# Fitting a nanobody to a mixed acidic and hydrophobic surface

A surface that mixes carboxylates with exposed hydrophobic side chains makes competing demands on a binder. Acids invite arginine and lysine, but charged groups are costly to strip of water, while nonpolar patches call for a close fit in shape. The site studied here posed that problem on a polymerase beta nucleotidyltransferase domain-containing protein from Gammaproteobacteria, possibly a single domain of a larger chain.

Target sequence: MDIEEAATIVAKWAEQKKEISKVQFFGSRVKGTHTSESDLDVAIELVSNLDESGGLSIWMRSSDLWTEELNALLPCDVQAEWDDGENTDIINSGLLEARMLVYEKI

Starting nanobody (VHH): EVQLVESGGGLVQTGDSLRLSCAASGSLPGVRIQAWFRQAPGKQRELVARVNSLGRESYADFAKVRFTISRDTAKQTVYLQMSSLRPEDTAVYYCAVVKRKGPYWGQGTQVTVSS

Predicted starting complex, target first:
Amino acid sequence: MDIEEAATIVAKWAEQKKEISKVQFFGSRVKGTHTSESDLDVAIELVSNLDESGGLSIWMRSSDLWTEELNALLPCDVQAEWDDGENTDIINSGLLEARMLVYEKI
Amino acid sequence: EVQLVESGGGLVQTGDSLRLSCAASGSLPGVRIQAWFRQAPGKQRELVARVNSLGRESYADFAKVRFTISRDTAKQTVYLQMSSLRPEDTAVYYCAVVKRKGPYWGQGTQVTVSS
Repeated sequence: MDIEEAATIVAKWAEQKKEISKVQFFGSRVKGTHTSESDLDVAIELVSNLDESGGLSIWMRSSDLWTEELNALLPCDVQAEWDDGENTDIINSGLLEARMLVYEKI
Repeated sequence: EVQLVESGGGLVQTGDSLRLSCAASGSLPGVRIQAWFRQAPGKQRELVARVNSLGRESYADFAKVRFTISRDTAKQTVYLQMSSLRPEDTAVYYCAVVKRKGPYWGQGTQVTVSS
């Protein structure tokens, strides 16, 4: 399964989640430096005004289930990460280097 | 890869103070958020306080005046200082950590505030 097929699947999955505002791929599979054993790195932004926690409660409650759902839909392991808009070294560095927009809520 | 153990809960009286501790074992480098949640009987688990890797603290409205989150990075320990406790603060208090590889929860510590 190539990355464009994965993007189509993940976009349909994300569309069903009222909590998700944006999904991007990043990391080795976007750069083309991956192996067949590499994770698919998935950055997820949440709708920040759904609760007073700015998305933290949603992430703590949902991320394991969402990872299970994505792993069931894709032939590779998914590494899902919350993009909370704060300055984080790993996500910011990966997204600045290479990213692919998969889904954005209208 | 990260294990969280809360301690410091117990039975106290209205107006008392209590300090909860959350000791982390395993790898904390790359921690983005450390937080306290609580769950009262019949209610959903709710955020109490959190601190990010830059030291920015945030509190739920009910906690802003009476509770303080703090860290001892050398001990890999996060604290929740609670003061002026009320019966409505009765809950199981949970430590939480957000790292790249998903969220981690502690087992919880019971806080009971008698009138």

All structures and binding effects described here were computed, and none was measured. Residues are numbered sequentially along each chain, without an antibody numbering scheme.

In the starting model, the nanobody's framework residues F37 and W105, together with A96, V98 and P103 of CDR3, covered a helical patch formed by target L56, S57, W59 and M60. Nanobody R100 reached the target's strand acids D41 and E81, while nanobody R32 and R56 paired with the loop acids D84 and E86. Each mutant carried one swap and was compared with the baseline, meaning the best design up to that point.

## Mutant 1: R100->Y

The R100->Y swap in CDR3 was predicted to stabilize the complex. Arginine had formed salt bridges with target D41 and E81, made a backbone hydrogen bond to Q79, and packed against Q79, E81 and I90. Tyrosine kept only the packing on E81 and I90, while neighboring nanobody K101 gained a backbone hydrogen bond to E81. A broad, uncharged side chain apparently suited this spot beside an isoleucine better than an ion pair did. Y100 entered the baseline.

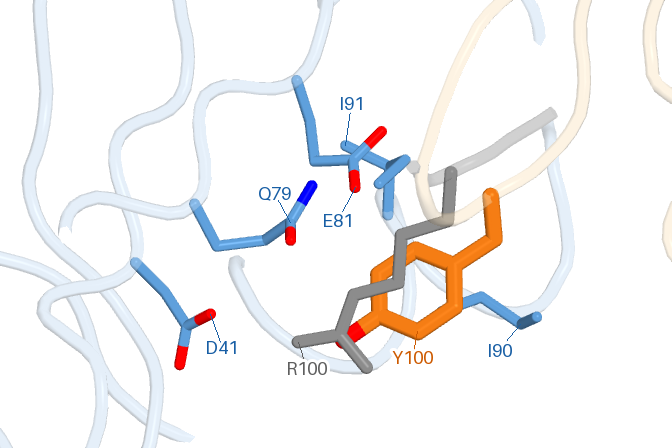
R100->Y near target D41, Q79, E81, I90 and I91, with the old side chain in gray, the new one in orange and target residues in blue. Dashes in these pictures mark polar contacts in a single prediction; the text goes by what most predictions agree on, which may be fewer bonds.

## Mutant 2: K101->R

Swapping the next CDR3 residue, K101->R, left predicted binding about the same. Like lysine, arginine lay against target Q79 and held the backbone hydrogen bond to E81. It added a salt bridge with D39 and a hydrogen bond to Q79, but these may only have replaced equally good interactions with water. The baseline kept K101.

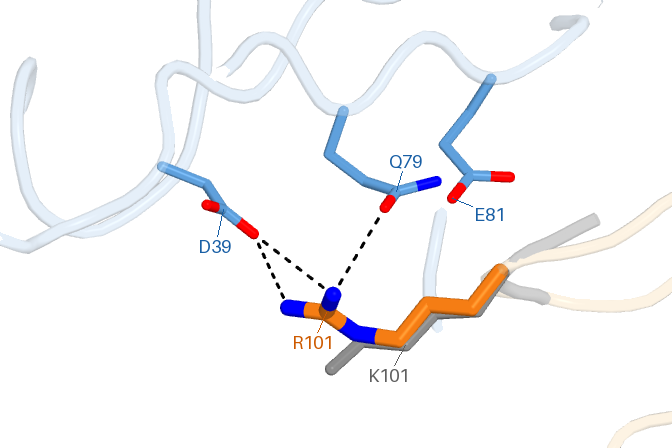
K101->R beside target D39, Q79 and E81.

## Mutant 3: P103->A

Further along CDR3, P103->A was expected to help. Proline had rested on target M60 and S63, whereas alanine touched only M60. Elsewhere, nanobody R56 lost its salt bridge with target E86. These losses do not explain the gain, though removing the proline ring may have let the loop settle more comfortably. A103 was carried forward.

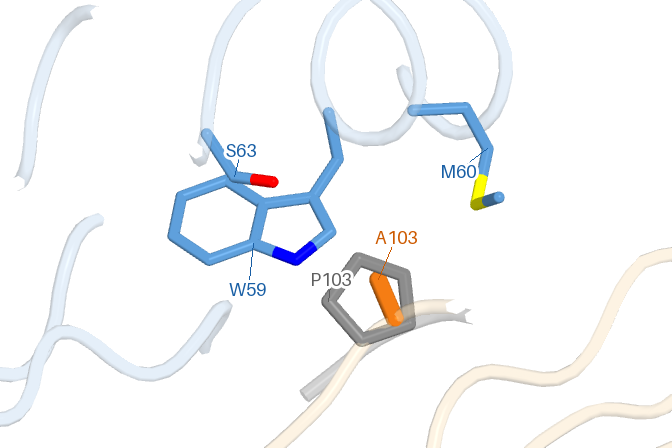
P103->A with target W59, M60 and S63.

## Mutant 4: R32->Q

In CDR1, R32->Q was predicted to stabilize the complex. Arginine had paired with target D84, hydrogen-bonded to the W82 backbone and packed on I91. Glutamine instead lay against T88 and I90 and hydrogen-bonded to the backbone of I90 and I91, a role that suits a neutral amide able to both donate and accept.

Target D84 found a new partner in nanobody R50, and nanobody N52 gained packing and a hydrogen bond with target N87. The benefit probably reflected this whole rearrangement. Q32 joined Y100 and A103 in the baseline.

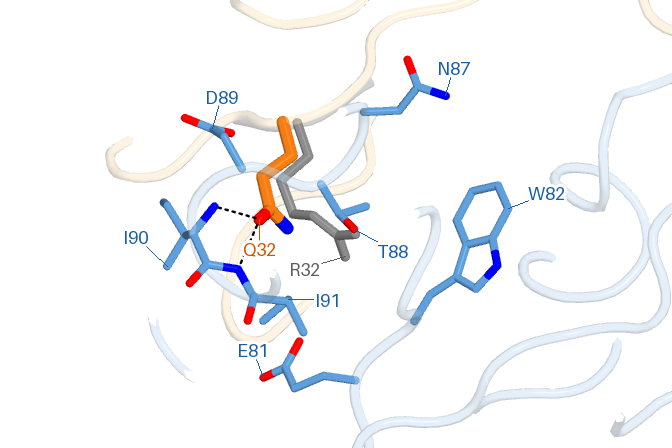
R32->Q among target E81, W82, N87, T88, D89, I90 and I91.

## Mutant 5: K99->T

The CDR3 swap K99->T was expected to hurt badly. Lysine had only grazed target E81, and threonine made no lasting contact, so the informative changes lay next door. Nanobody Y100 lost its packing on E81. K101 came away from the side of target Q79 and traded its backbone hydrogen bond to E81 for one to Q79.

A beta-branched residue may have altered the loop's shape, or the lost positive charge may have mattered near so many acids. A residue can evidently be important while hardly touching the target. K99 stayed.

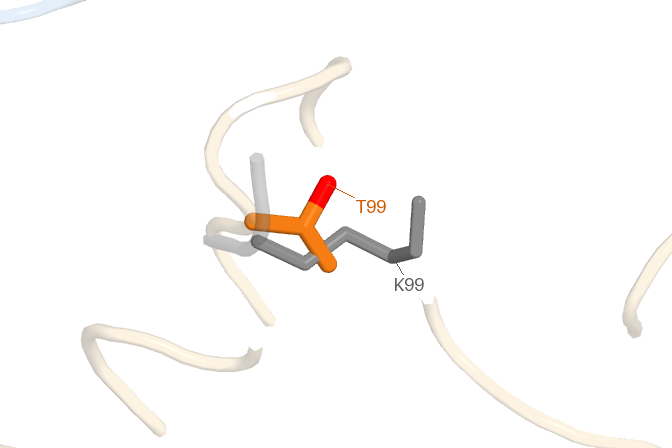
K99->T, with no target residue near enough to be drawn.

## Mutant 6: R50->K

Although it conserved charge, R50->K in CDR2 was predicted to destabilize the complex. Lysine preserved the hydrogen bond to the backbone of target S53 and the packing on L56, but lost the salt bridge with D84. Nanobody Q32 also stopped packing on target I90. Arginine's longer reach and wider guanidinium group probably let it serve S53 and D84 at once. The baseline retained R50.

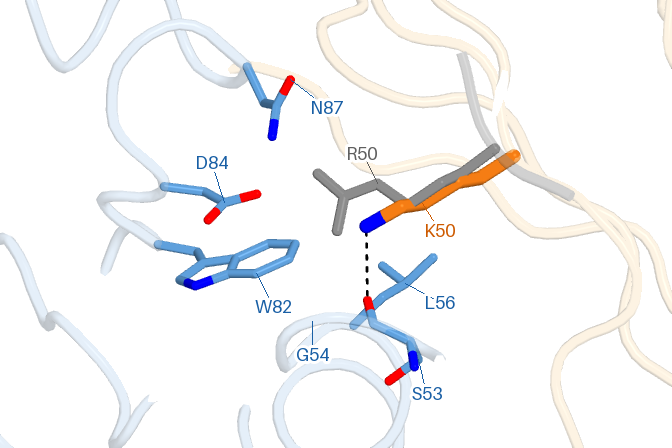
R50->K surrounded by target S53, G54, L56, W82, D84 and N87.

## Mutant 7: K101->R

Tried again with Q32 and A103 in place, K101->R was predicted to be essentially neutral. This time arginine formed salt bridges with target D39 and D41, while keeping lysine's packing on Q79 and backbone hydrogen bond to E81. Extra ion pairs at this position had now brought no clear benefit in either background, and lysine remained.

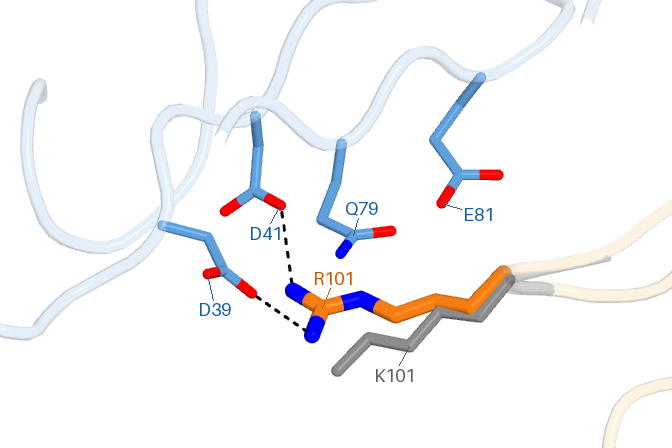
K101->R with target D39, D41, Q79 and E81.

## Mutant 8: Y104->R

At the end of CDR3, Y104->R was expected neither to help nor to hurt. Both side chains merely brushed target M60, which suggested that the position lay largely outside the interface. Nanobody K101 picked up a salt bridge with target D39, to no clear effect. The swap was not kept.

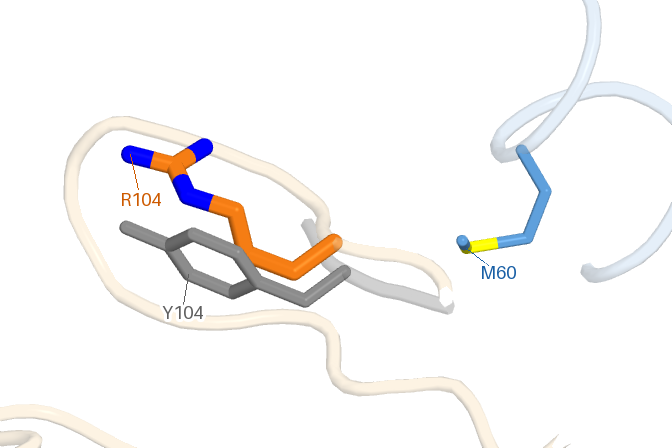
Y104->R near target M60.

## Mutant 9: Y100->D

Y100->D was predicted to destabilize the complex strongly. The CDR3 tyrosine had by now been packing on target E81, I90 and I91, and aspartate reached only I90. Nanobody Q32 lost its packing on T88 and I90 and its hydrogen bond to the I90 backbone, bonding to the backbone of target W82 instead. Nanobody F37 gained contact with target M60.

The likely penalty was twofold: less nonpolar surface for the isoleucines, and a negative charge close to target D41 and E81. Tyrosine stayed in the baseline.

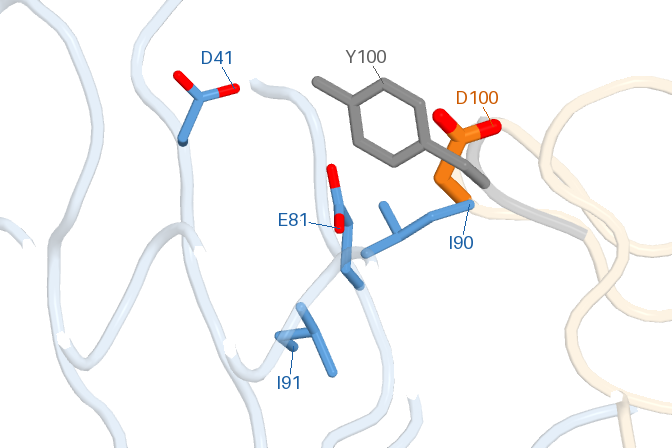
Y100->D facing target D41, E81, I90 and I91.

## Mutant 10: Y104->F

With Y104->F, predicted binding was about unchanged. Phenylalanine skimmed target M60 just as tyrosine had, so the hydroxyl seemed to contribute little. The baseline did not change.

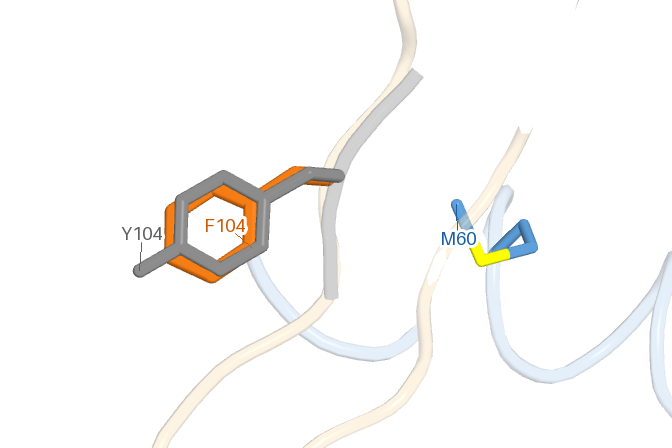
Y104->F beside target M60.

## Mutant 11: Y104->V

The Y104->V swap was also expected to make little difference. Valine had the same marginal contact with target M60, and nanobody K101 again gained a salt bridge with target D39. Aromatic, charged and small branched residues had all fared alike here, as fits a side chain with little part in binding. Y104 was left in place.

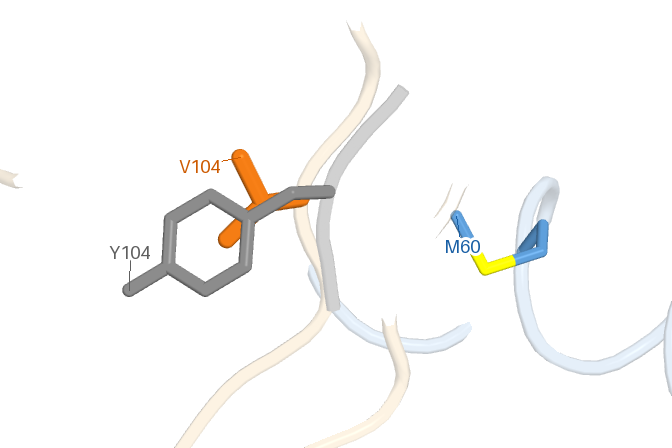
Y104->V with target M60.

## Mutant 12: I33->V

Shortening a CDR1 side chain by I33->V was expected to hurt. Isoleucine had packed on target W82 and N87, whereas valine touched L56 instead. The adjacent nanobody Q32 gave up its contacts with target I90 and I91 and turned toward D84 and the W82 backbone. Isoleucine's extra carbon may have both filled the space against the tryptophan and held CDR1 in register. I33 was retained.

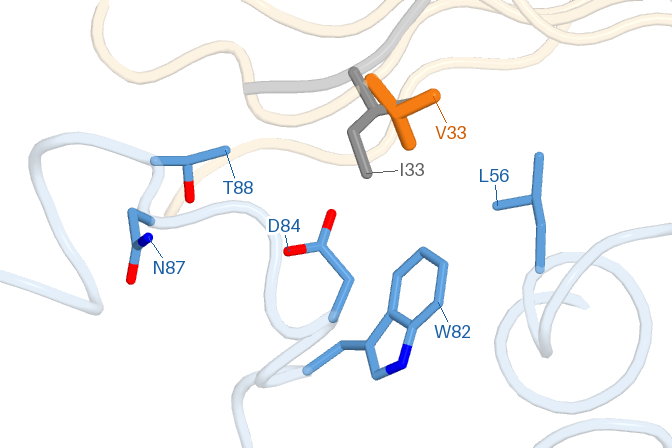
I33->V among target L56, W82, D84, N87 and T88.

## Mutant 13: Y100->G

A large destabilization of the complex was predicted for Y100->G. In place of tyrosine's packing on target E81, I90 and I91, glycine made only glancing contact with A80, E81, W82 and I90. Nanobody Q32 again left T88 and I90, this time for D84 and the W82 backbone, and nanobody L54 moved against target T88.

Because glycine carries no charge, this result suggested that losing bulk was damaging even without repulsion, although added loop flexibility may have contributed. The swap was dropped.

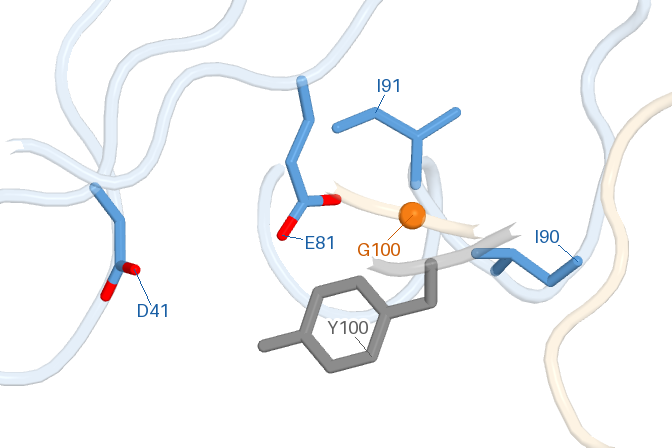
Y100->G with target D41, E81, I90 and I91.

## Mutant 14: K101->P

In CDR3, K101->P was predicted to destabilize the complex. Lysine's packing on target Q79 and backbone hydrogen bond to E81 both disappeared, leaving proline scarcely in touch with either residue. A new hydrogen bond from nanobody Y100 to target D41 did not compensate. Proline lacks a backbone NH and restricts the chain's shape, which plausibly explained why it fared worse where lysine and arginine had been interchangeable. K101 stayed.

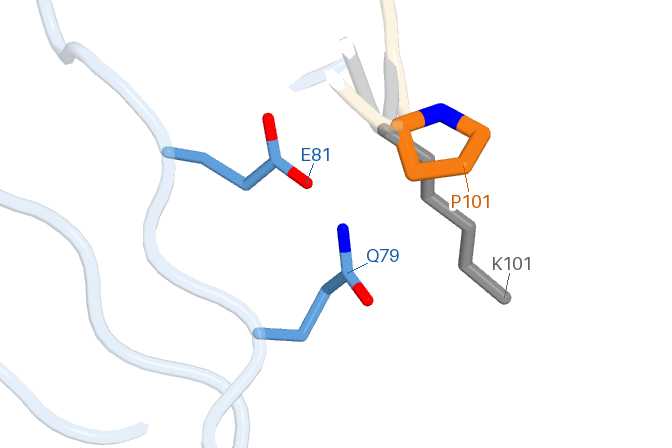
K101->P next to target Q79 and E81.

## Mutant 15: Y100->F

Y100->F was expected to leave binding much as it was. Phenylalanine reproduced tyrosine's packing on target E81, I90 and I91, implying that the ring did the work and the hydroxyl was dispensable. With no clear gain, the baseline kept tyrosine.

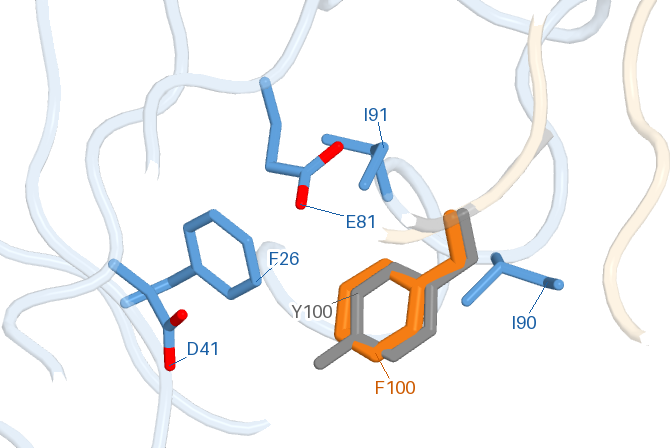
Y100->F near target F26, D41, E81, I90 and I91.

## Mutant 16: A96->Y

At the base of CDR3, A96->Y was expected to hurt severely. Alanine had sat against target M60, and tyrosine touched both M60 and L56. Nanobody F37 gained contact with M60 and Y100 with target F26, while A103 lost its contact with M60. The added contacts did not amount to a better fit, probably because the large ring crowded a snug space and shifted the surrounding packing. A96 remained.

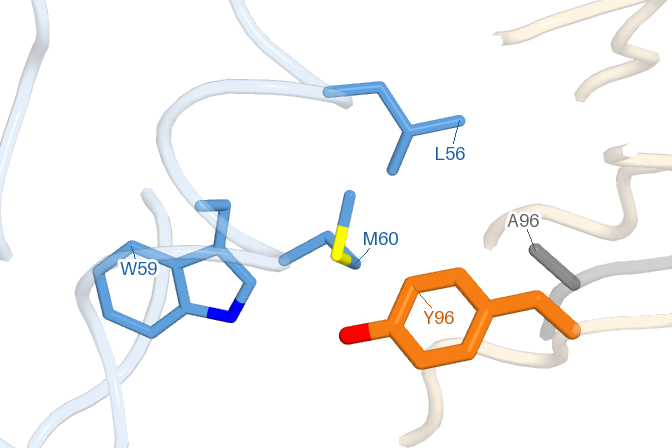
A96->Y against target L56, W59 and M60.

## Mutant 17: Y100->L

The predicted effect of Y100->L was roughly neutral. Leucine kept tyrosine's packing on target I90 and I91 but not on E81. Nanobody Q32 lost its hydrogen bond to the I91 backbone, while nanobody L54 gained packing on target D89 and R56 a hydrogen bond to target N87. Aromaticity thus seemed optional, provided that a sizable hydrophobic group covered the isoleucines. The baseline was unchanged.

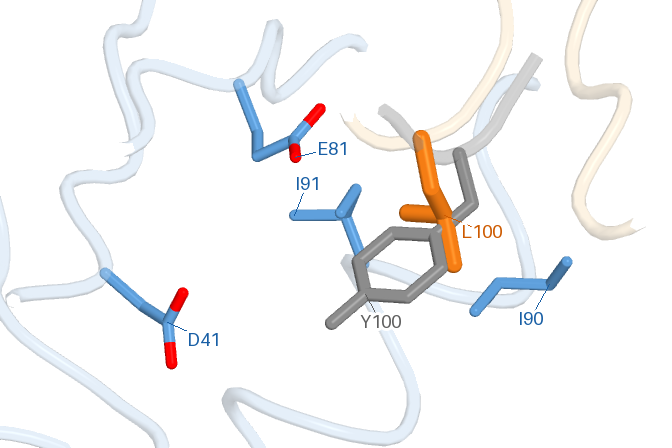
Y100->L with target D41, E81, I90 and I91.

## The resulting design

The best design overall was mutant 4, which combined R100->Y, P103->A and R32->Q. It was predicted to bind far better than the starting nanobody, and its interface was modelled with confidence. That model included the salt bridge from nanobody R56 to target E86, which had lapsed in mutant 3, and a hydrogen bond from nanobody S53 to target D89.

Final sequence: EVQLVESGGGLVQTGDSLRLSCAASGSLPGVQIQAWFRQAPGKQRELVARVNSLGRESYADFAKVRFTISRDTAKQTVYLQMSSLRPEDTAVYYCAVVKYKGAYWGQGTQVTVSS

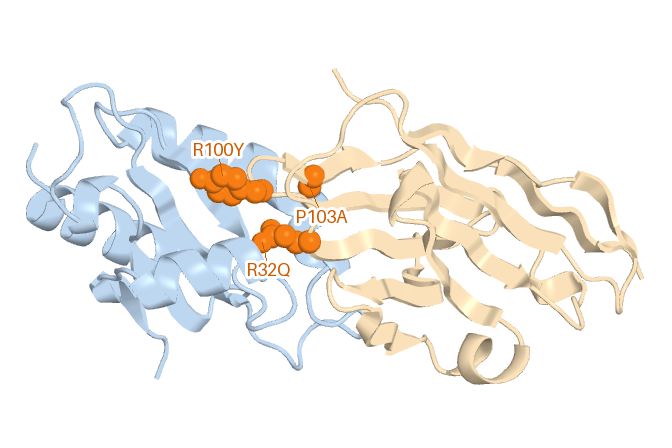
The whole final complex, with the target in pale blue, the nanobody in pale orange and the side chains that differ from the start as orange spheres.

## What this target wants from a binder

The predictions favored hydrophobic cover for target I90 and I91. At nanobody position 100, tyrosine, phenylalanine and leucine served about equally, arginine less well, and aspartate and glycine much less well. Glutamine at position 32 complemented that packing by bonding to the backbone of the same isoleucines, and isoleucine was preferred to valine at position 33, against target W82.

On the helical patch around target L56, W59 and M60, the models favored alanine at nanobody positions 96 and 103, alongside F37, V98 and W105, which were not varied. Near the target's strand residues Q79 and E81, they favored lysine over threonine at position 99, and lysine or arginine at 101, where the backbone hydrogen bond to E81 survived. Position 104 accepted everything tried.

Positive charge was favored selectively. Nanobody R50, spanning target D84 and the S53 backbone, outperformed lysine, but extra salt bridges to target D39 and D41 brought no clear predicted gain. The predictions argued against chasing every acid on this surface, and against a bulky ring at nanobody position 96, an acid or a missing side chain at 100, and proline at 101.